Designing an antibody Fv against bovine interleukin-3

This site on bovine interleukin-3 asks a binder to handle mixed chemistry. A loop sets acidic side chains and backbone polar groups among prolines and hydrophobic residues, beside a helical surface that is partly charged and partly nonpolar. Covering the nonpolar patches is favorable, but any polar group buried along with them needs a partner to replace the water it loses.

Target sequence: APQAKGLPVVTSRTPYSMLMKEIMDDLKKITPSPEGSLNSDEKNFLTKESLLQANLKVFMTFATDTFGSDSKIMKNLKEFQPVLPTATPTEDPIFIENKNLGDFRMKLEEYLVIIRNYLKSKNIWFS

Starting Fv: VH: QLQLQESGPGLVKPSETLTLTCTVSGGSISDLYYAWVWIRQPPGKGLEWIGHINGFGVTYYNPSLKSRVTVSVDTSKNQFSLKLNSVAATDTALYYCARARRGKDGYVVDIWGQGTLVTVSS VL: QSALTQPASVSGSPGQSITISCTGTSSYVGLIDYVSWYQQHPGKAPELMIYKVSTRPSGVSDRFSGSKSGNTASLTISGLQAEDEADYYCSSGIGRTRIVFGGGTKLTVL

Predicted starting complex, target first:
Amino acid sequence: APQAKGLPVVTSRTPYSMLMKEIMDDLKKITPSPEGSLNSDEKNFLTKESLLQANLKVFMTFATDTFGSDSKIMKNLKEFQPVLPTATPTEDPIFIENKNLGDFRMKLEEYLVIIRNYLKSKNIWFS
Amino acid sequence: QLQLQESGPGLVKPSETLTLTCTVSGGSISDLYYAWVWIRQPPGKGLEWIGHINGFGVTYYNPSLKSRVTVSVDTSKNQFSLKLNSVAATDTALYYCARARRGKDGYVVDIWGQGTLVTVSS
Amino acid sequence: QSALTQPASVSGSPGQSITISCTGTSSYVGLIDYVSWYQQHPGKAPELMIYKVSTRPSGVSDRFSGSKSGNTASLTISGLQAEDEADYYCSSGIGRTRIVFGGGTKLTVL
Repeated sequence: APQAKGLPVVTSRTPYSMLMKEIMDDLKKITPSPEGSLNSDEKNFLTKESLLQANLKVFMTFATDTFGSDSKIMKNLKEFQPVLPTATPTEDPIFIENKNLGDFRMKLEEYLVIIRNYLKSKNIWFS
Repeated sequence: QLQLQESGPGLVKPSETLTLTCTVSGGSISDLYYAWVWIRQPPGKGLEWIGHINGFGVTYYNPSLKSRVTVSVDTSKNQFSLKLNSVAATDTALYYCARARRGKDGYVVDIWGQGTLVTVSS
Repeated sequence: QSALTQPASVSGSPGQSITISCTGTSSYVGLIDYVSWYQQHPGKAPELMIYKVSTRPSGVSDRFSGSKSGNTASLTISGLQAEDEADYYCSSGIGRTRIVFGGGTKLTVL
């Protein structure tokens, strides 16, 4: 990526589009949930700006427990952490059923779309 | 084997602040699957939930106590605390700290401390 | 008012089956759908016996079972033994975030 003069901030060496593609590729290895869709409450929790950081922590915790702290999916998820809002949540973030890979995949796929839209709205999204 | 241990004063004077601390061993207080709970039981009476705090820092309180209660976490000491302001004789109780599992359908208390008796008396 | 109502006491003889009820207030629909049950011996902390209406944690005797019908959850103890003499509490959540306890039931084994 081109380096702008006078900008000391380095957000990510890998473009966000590439990070997202790599995560999506890893998720495709997981059998999809038989239920096939999120309910409206779950979608609402994923879209709340105040919960973006807490929701990421939920996905990272699941990824650590399932794939390990050194896994590619965990490392790629962590790259989004510095660019999300740091507000303290006032309500519970998204819930993911313990050891339910299909639930994890379904919710993370939706969340990644939400992160992309958020980063685009802040003019941070980088291809 | 997670263990919970309450500590704090056994006697508190009316109108003062009760502060209790619970030390968690054998597990991390920052574990996102769990919440850390205060429950009390007046002598000869039933159980009353006071409040809890989860690994995200979100707190929930019994509405009847909300104006007087604070639950907090000290992650460096693996402890959580209860502060109850303006105590009265009716706050005399056995105080338990506990762990609850955070689930889709709410919180289920699964591990209890042994309890510490707090008497409010002049 | 507790949102969960239990009888104050029940009794039974060794070897019998007994049932303890937990009825949810009409103000909170579905309150008993996620009930937990706790056993508390005198001078001891409560212990989780049943959660999610009918699920036993590891280590809990299969003499303890849970069920629901209508707006009432039930804890059933089969093959009643002297050591089952204790106080029993049901518990659930209001709004999935608050914790409420029933008033408790004293079980006496005669």

The structures described here, and all gains, losses and neutral effects, are computational estimates rather than measurements. Numbering is sequential along each chain, not by an antibody scheme. Binder residues are marked VH or VL, and unmarked residues belong to the target.

At the start, VH L32, VH Y33 and VH F56 meet the helical surface. Along the loop, VH V58 covers P89 to E91 and VH K104 lies against F95. VH N54, VH Y60 and VH Y107 hydrogen-bond to D92, while VH R102 forms a salt bridge with it. Each design is made from the best one so far, called the parent sequence.

1. After VH V58Y, the predicted affinity for the target is far lower. The valine in CDR-H2 fits against P89, T90 and E91, whereas the tyrosine variant cannot be placed reliably on the target. A large aromatic ring probably needs more room than this stretch of loop allows. The valine stays.

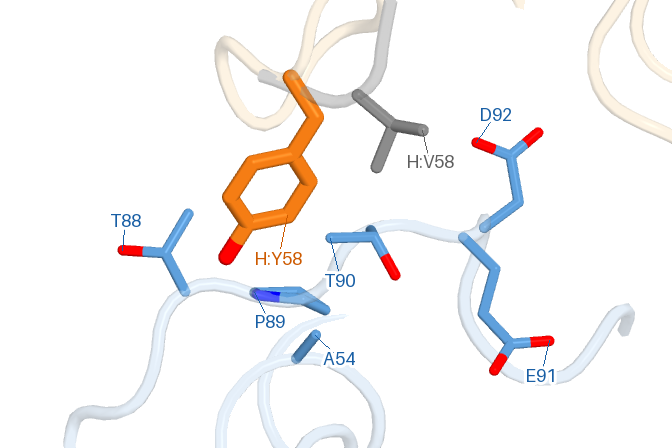
VH V58Y beside target residues T88 to D92, with the old side chain in gray, the new one in orange and the target's residues in blue. The close-ups each come from a single predicted structure, whose polar contacts are dashed; the text follows the consensus of the predictions, so the two can differ.

2. For the variant with VH Y33R and VL T97S, the computed strength of binding grows. The CDR-H1 tyrosine rests on T61 and hydrogen-bonds to D65, while the arginine makes no lasting contact here. Neither residue at VL 97 engages the target. A positive charge near D65 may help, but the contacts do not explain the gain, and neither change is isolated. Both enter the parent sequence.

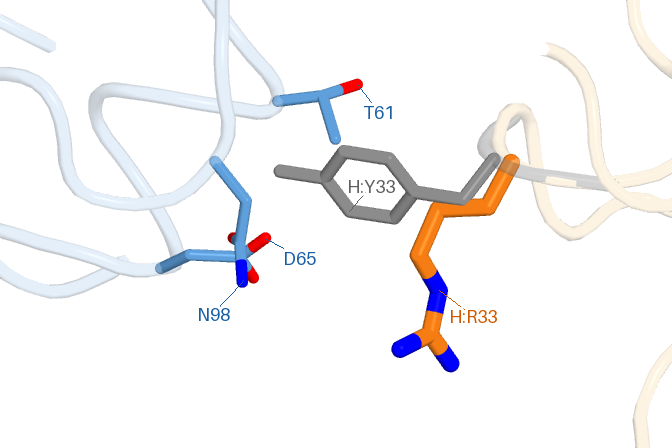
VH Y33R with target residues T61, D65 and N98.

3. Judged against the parent sequence, the design with VH S30G and VH G103Y has a looser predicted hold on the target. VH 30 makes no stable contact either way, and VH 103 only grazes F95 even as tyrosine. VH R102 settles against D92 but loses its hydrogen bond to the I94 backbone, and VH V58 parts from T90. The added bulk may displace the neighboring arginine, or the new glycine may loosen CDR-H1. Neither change is kept.

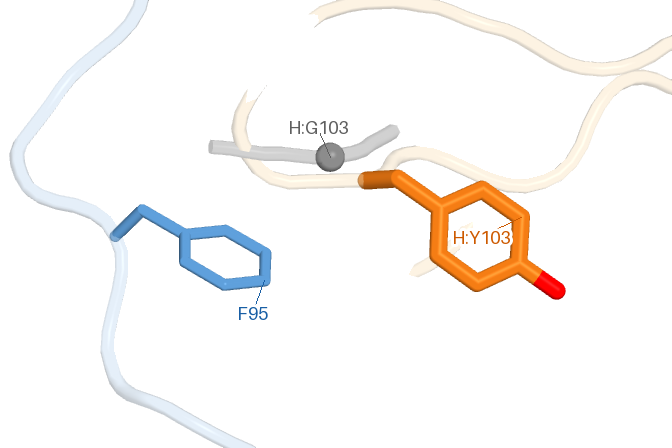
VH G103Y with target residue F95.

4. After VH L32S, VH F56V and VL R96H, the modelled affinity is far lower. In the parent sequence, VH L32 leans on K57, VL R96 lies against F45, and VH F56 spans helix and loop by touching the target's A54, V58 and P93. The variant has no dependable bound structure. Shrinking these side chains together probably strips away too much packing surface, though the share of each is unknown. All are dropped.

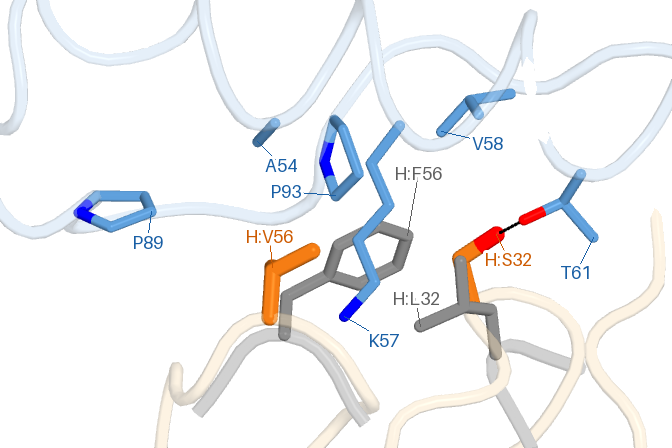
VH F56V and VH L32S with target residues A54, K57, V58, T61, P89 and P93.

5. For the VH G103A variant, the predicted strength of binding persists at about the same level. Alanine, like glycine, only brushes F95. Elsewhere, VH R33 reaches T61 and forms a salt bridge with D65, and VH R101 hydrogen-bonds to N98, without a net benefit. A methyl group seems tolerable at this point in CDR-H3, but the parent sequence keeps glycine.

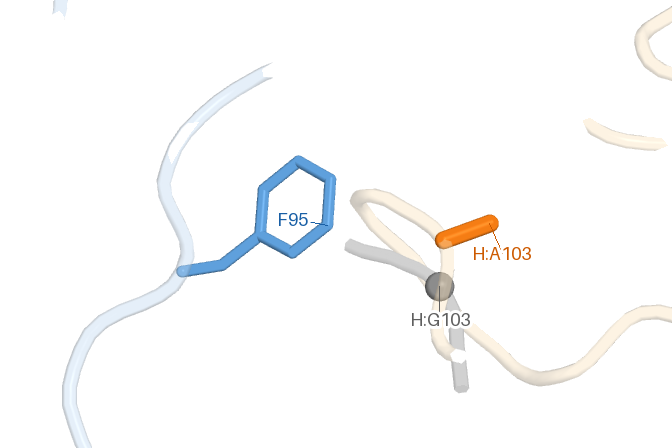
VH G103A with target residue F95.

6. Judged against the parent sequence, the design with VH L32I, VH D105L and VL G95N has a firmer modelled hold. Leucine at VH 32 touches only K57, while isoleucine extends this contact to the target's V58 and T61. Branching closer to the backbone may suit the helical surface better. VH 105 and VL 95 make no stable contact before or after, yet could act indirectly, so the credit belongs to the set. All three changes are carried forward.

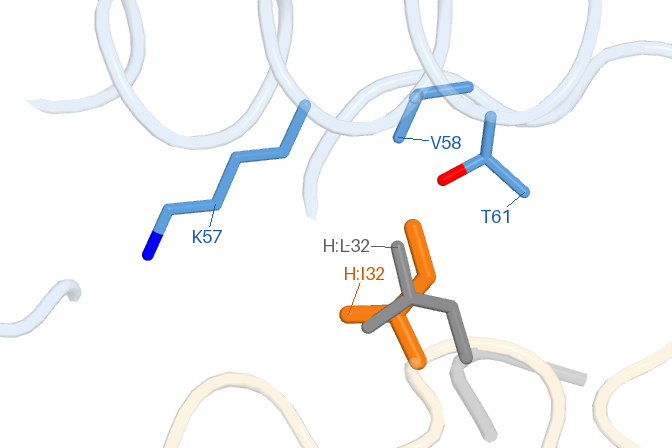
VH L32I with target residues K57, V58 and T61.

7. After VH K104R and VL G93T, the computed affinity is about the same. The CDR-H3 lysine lies along F95 and, in the current parent sequence, forms a salt bridge with E97. Arginine keeps only the F95 contact, and VH I32 slips off K57. VL 93 has no lasting contact in either form. The E97 salt bridge therefore appears to add little. The changes are not adopted.

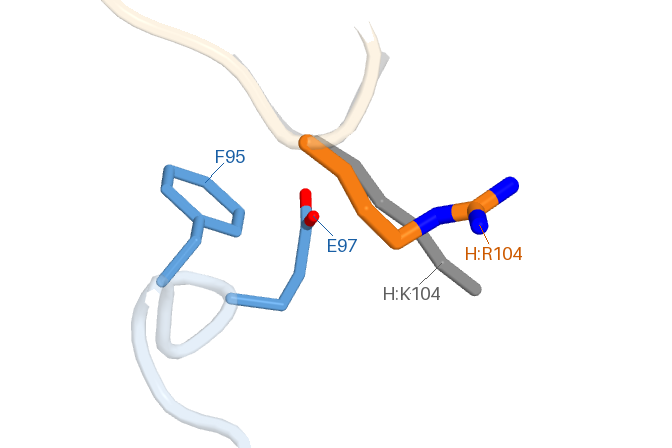
VH K104R with target residues F95 and E97.

8. For the variant with VH V58I, VH Y60H and VH K104R, the expected strength of binding is roughly unchanged. Isoleucine shifts along the loop, trading E91 for T88. Histidine still touches D92 and hydrogen-bonds to its side chain, but loses the tyrosine's bond to its backbone. VH R104 again keeps F95 without E97. VH R102 gives up its D92 salt bridge and P93 packing, while VH F56 gains K57 and VL R96 reaches F45 and the D92 backbone. These gains and losses may cancel, and the parent sequence stands.

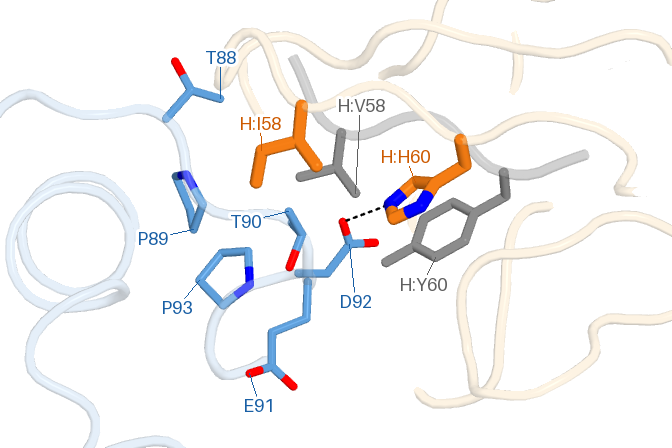
VH V58I and VH Y60H along target residues T88 to P93.

9. Judged against the parent sequence, the design with VH N54L and VH R102W has a far looser predicted hold. VH N54 normally hydrogen-bonds to D92. VH R102 pairs with the same carboxylate, bonds to the backbone of P93 and I94, and rests against P93 and F95. No credible bound arrangement emerges for the variant. Hydrophobic replacements would plausibly leave D92 short of polar partners, and both are discarded.

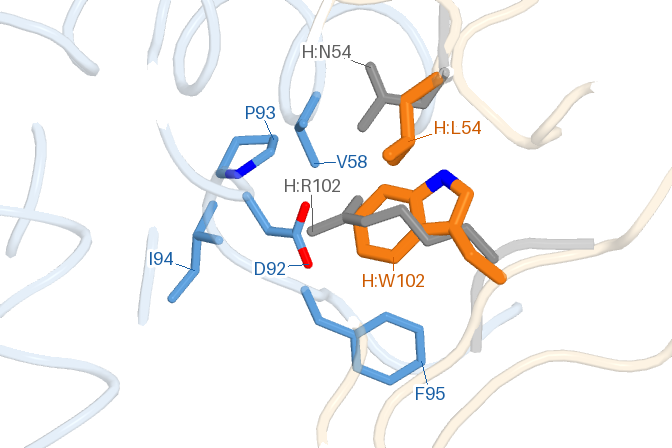
VH R102W and VH N54L with target residues V58 and D92 to F95.

10. After VH R101E, the predicted affinity is slightly higher. Neither arginine nor glutamate at this CDR-H3 position contacts the target steadily, so the contacts offer no explanation. Reversing the charge might ease repulsion in a loop that also carries VH R102 and VH K104. The change joins the parent sequence.

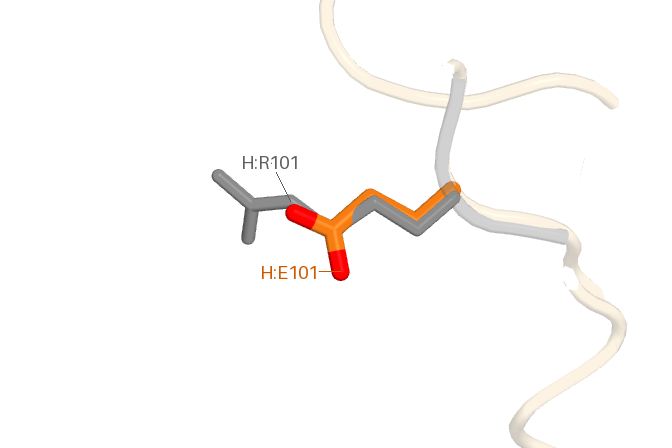
VH R101E, with no target residue close enough to be drawn.

11. For the VH S30T variant, the modelled strength of binding stays about level. Threonine keeps the hydroxyl and adds a methyl group, but neither residue engages the target from this part of CDR-H1. The extra carbon presumably has nothing to cover, and serine is retained.

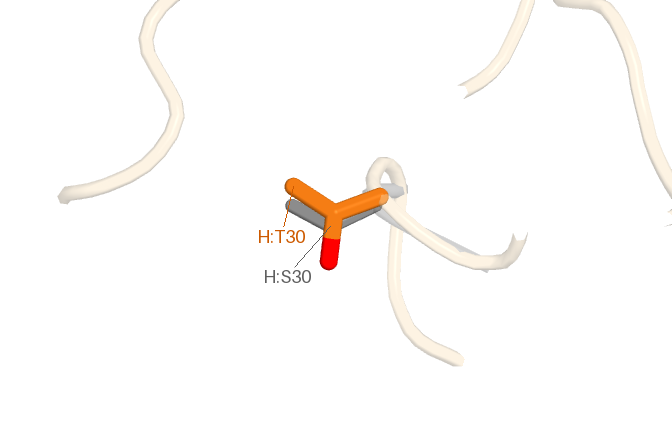
VH S30T, with no target residue close enough to be drawn.

12. Judged against the parent sequence, the VH R102Y variant's computed hold is far looser. Tyrosine lies against D92 and F95 and preserves the hydrogen bond to the P93 backbone, but the D92 salt bridge and the bond to the I94 backbone disappear. VH F56 also moves, leaving the target's V58 for K57 and P89. Aromatic packing apparently cannot replace a guanidinium group that both balances charge and donates hydrogen bonds. Arginine stays.

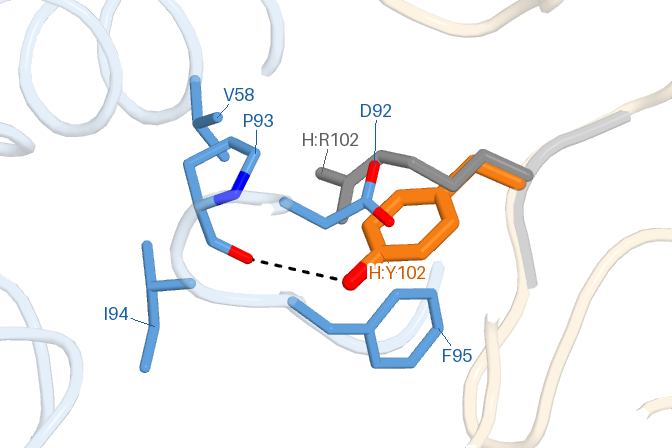
VH R102Y with target residues V58 and D92 to F95.

13. After VH D31N and VL I94Y, the expected affinity is lower. Neither position has a stable target contact before or after. Elsewhere, VH I32 loses its packing with the target's V58, as does VH Y60 with D92. VH K104 comes to lie against E97, and VL R96 meets D92 in a salt bridge. The effect seems indirect, with the new contacts failing to repay a disturbed fit. Both changes are dropped.

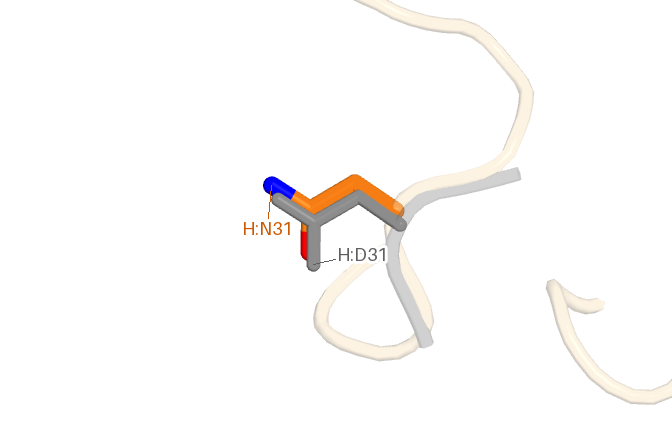
VH D31N, with no target residue close enough to be drawn.

14. For the VH R33N variant, the predicted strength of binding persists with little difference. In the current parent sequence the arginine forms a salt bridge with D65, whereas the shorter asparagine finds no steady partner. VH F56 gains packing with K57 and VH Y107 with D92, while VH R102 loses it with P93. The D65 salt bridge looks dispensable, perhaps because water competes well for it. The parent sequence keeps arginine.

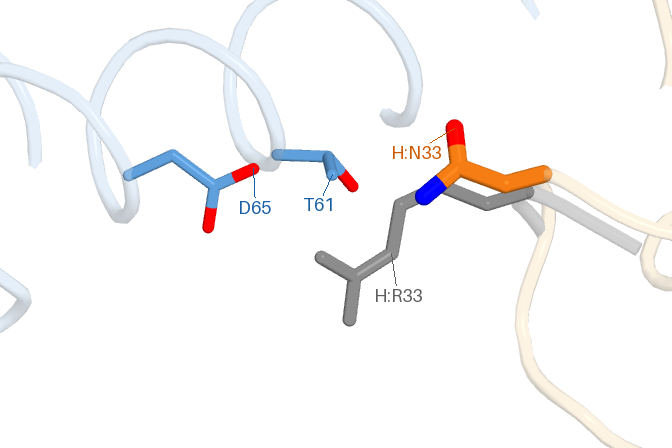
VH R33N with target residues T61 and D65.

15. Judged against the parent sequence, the VH G57H variant's modelled hold is looser. Both residues only skim T88, and the variant even adds contacts, from VH F56 to K57 and from VH R102 to D92 and F95. These do not account for the loss. Glycine may allow a CDR-H2 turn that positions VH F56 and VH V58 on either side of it, and it is retained.

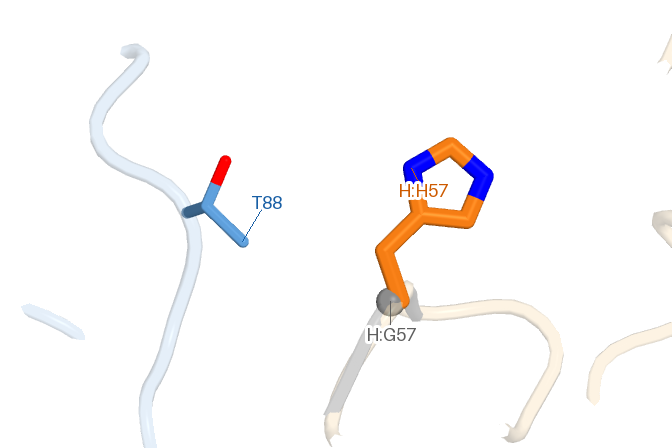
VH G57H with target residue T88.

16. After VH D110V and VL G93T, the computed affinity is slightly lower. Neither position engages the target in either form, though VH R102 no longer rests against P93. Since VL G93T is also part of the neutral design 7, a small disturbance from valine at the base of CDR-H3 is the likelier cause, but it is not isolated. Neither change is kept.

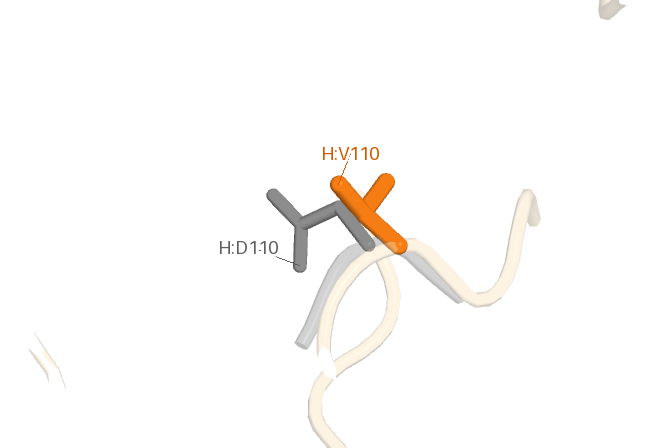
VH D110V, with no target residue close enough to be drawn.

17. For the variant with VH S30T and VH D31N, the expected strength of binding remains about the same. Both positions stay without lasting contacts, while VH F56 picks up K57 and VH R102 loses its packing with P93. Tolerance of VH D31N here suggests that VL I94Y is the more probable source of the loss in design 13. The parent sequence is unchanged.

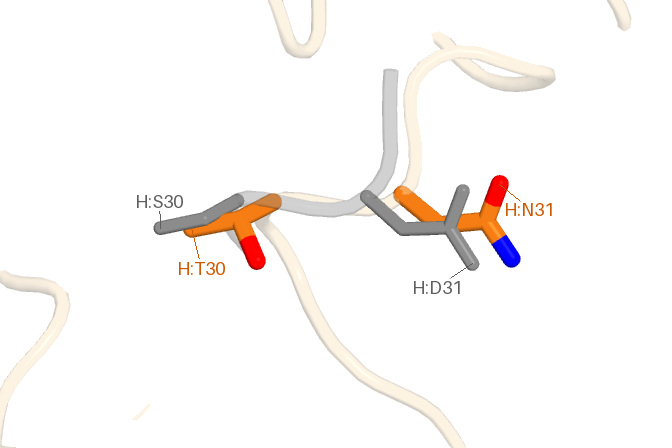
VH S30T and VH D31N, with no target residue close enough to be drawn.

18. Judged against the parent sequence, the VH R102L variant's predicted hold is far looser. Leucine touches D92, but its side chain can supply neither the salt bridge nor the hydrogen bonds to the P93 and I94 backbone. VL R96 now bonds to the P93 backbone and VH F56 reaches K57, without making up the difference. As with tyrosine, filling the space seems insufficient without the polar chemistry. The change is rejected.

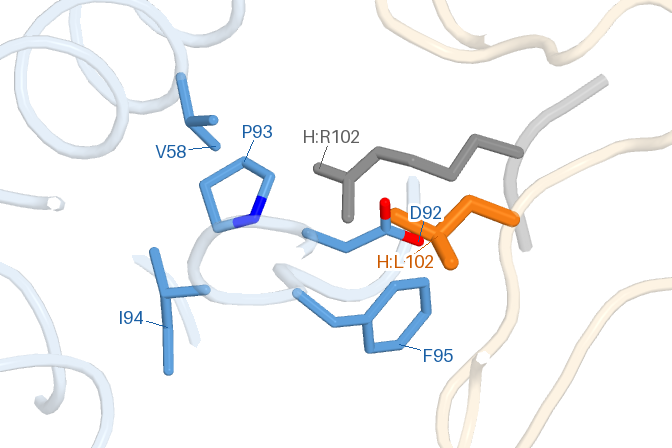
VH R102L with target residues V58 and D92 to F95.

19. After VH S30T, VH D31N and VL G93T, the modelled affinity is about the same. VH T30 makes a glancing contact with K57 that serine lacks, and VH F56 also meets K57. The other changed positions still have no stable contact. These modest substitutions appear too peripheral to matter, and none is carried forward.

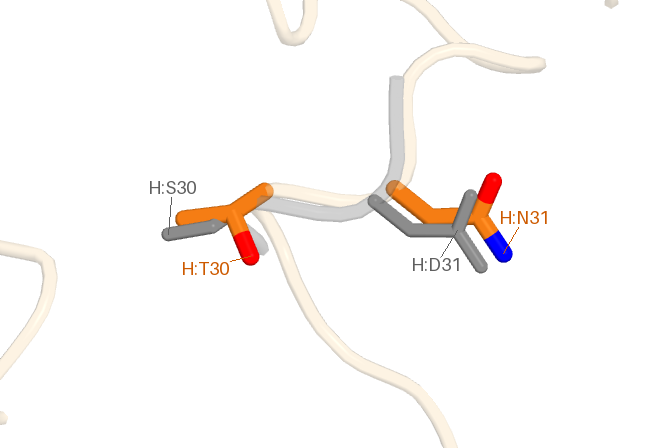
VH S30T and VH D31N, with no target residue close enough to be drawn.

The best overall is design 10, which is predicted to bind far better than the starting Fv and has a confidently modelled interface. It carries VH L32I, VH Y33R, VH R101E, VH D105L, VL G95N and VL T97S.

Final Fv: VH: QLQLQESGPGLVKPSETLTLTCTVSGGSISDIRYAWVWIRQPPGKGLEWIGHINGFGVTYYNPSLKSRVTVSVDTSKNQFSLKLNSVAATDTALYYCARAERGKLGYVVDIWGQGTLVTVSS VL: QSALTQPASVSGSPGQSITISCTGTSSYVGLIDYVSWYQQHPGKAPELMIYKVSTRPSGVSDRFSGSKSGNTASLTISGLQAEDEADYYCSSGINRSRIVFGGGTKLTVL

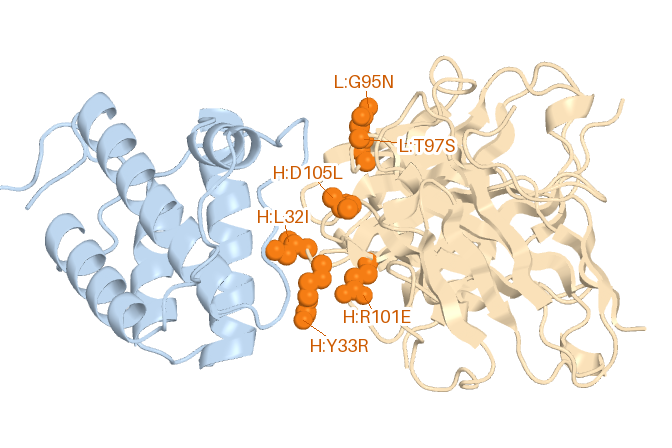
The whole final complex, with the target in pale blue, the binder in pale orange and the side chains that differ from the start as orange spheres.

The predictions favor a binder that surrounds D92 with polar partners. The clearest preference is for arginine at VH 102, which pairs with that carboxylate and bonds to the backbone of P93 and I94. Hydrogen-bond donors at VH N54, VH Y60 and VH Y107 complete the arrangement, and histidine is tolerated at VH 60 in one combination.

Around this center, they favor nonpolar side chains of fitting size: isoleucine at VH 32 against the helix, phenylalanine at VH 56 between helix and loop, and valine or isoleucine at VH 58. Much of that evidence comes from combined changes. Lysine or arginine at VH 104 can cover F95, and the outer salt bridges to D65 and E97 appear optional.

The changes to avoid, by these predictions, are aromatic or aliphatic replacements for VH R102, a large ring at VH 58, bulk in place of VH G57, and probably smaller side chains at VH 32 and VH 56. Added contacts alone are a poor guide, since several designs gain them while their computed binding weakens.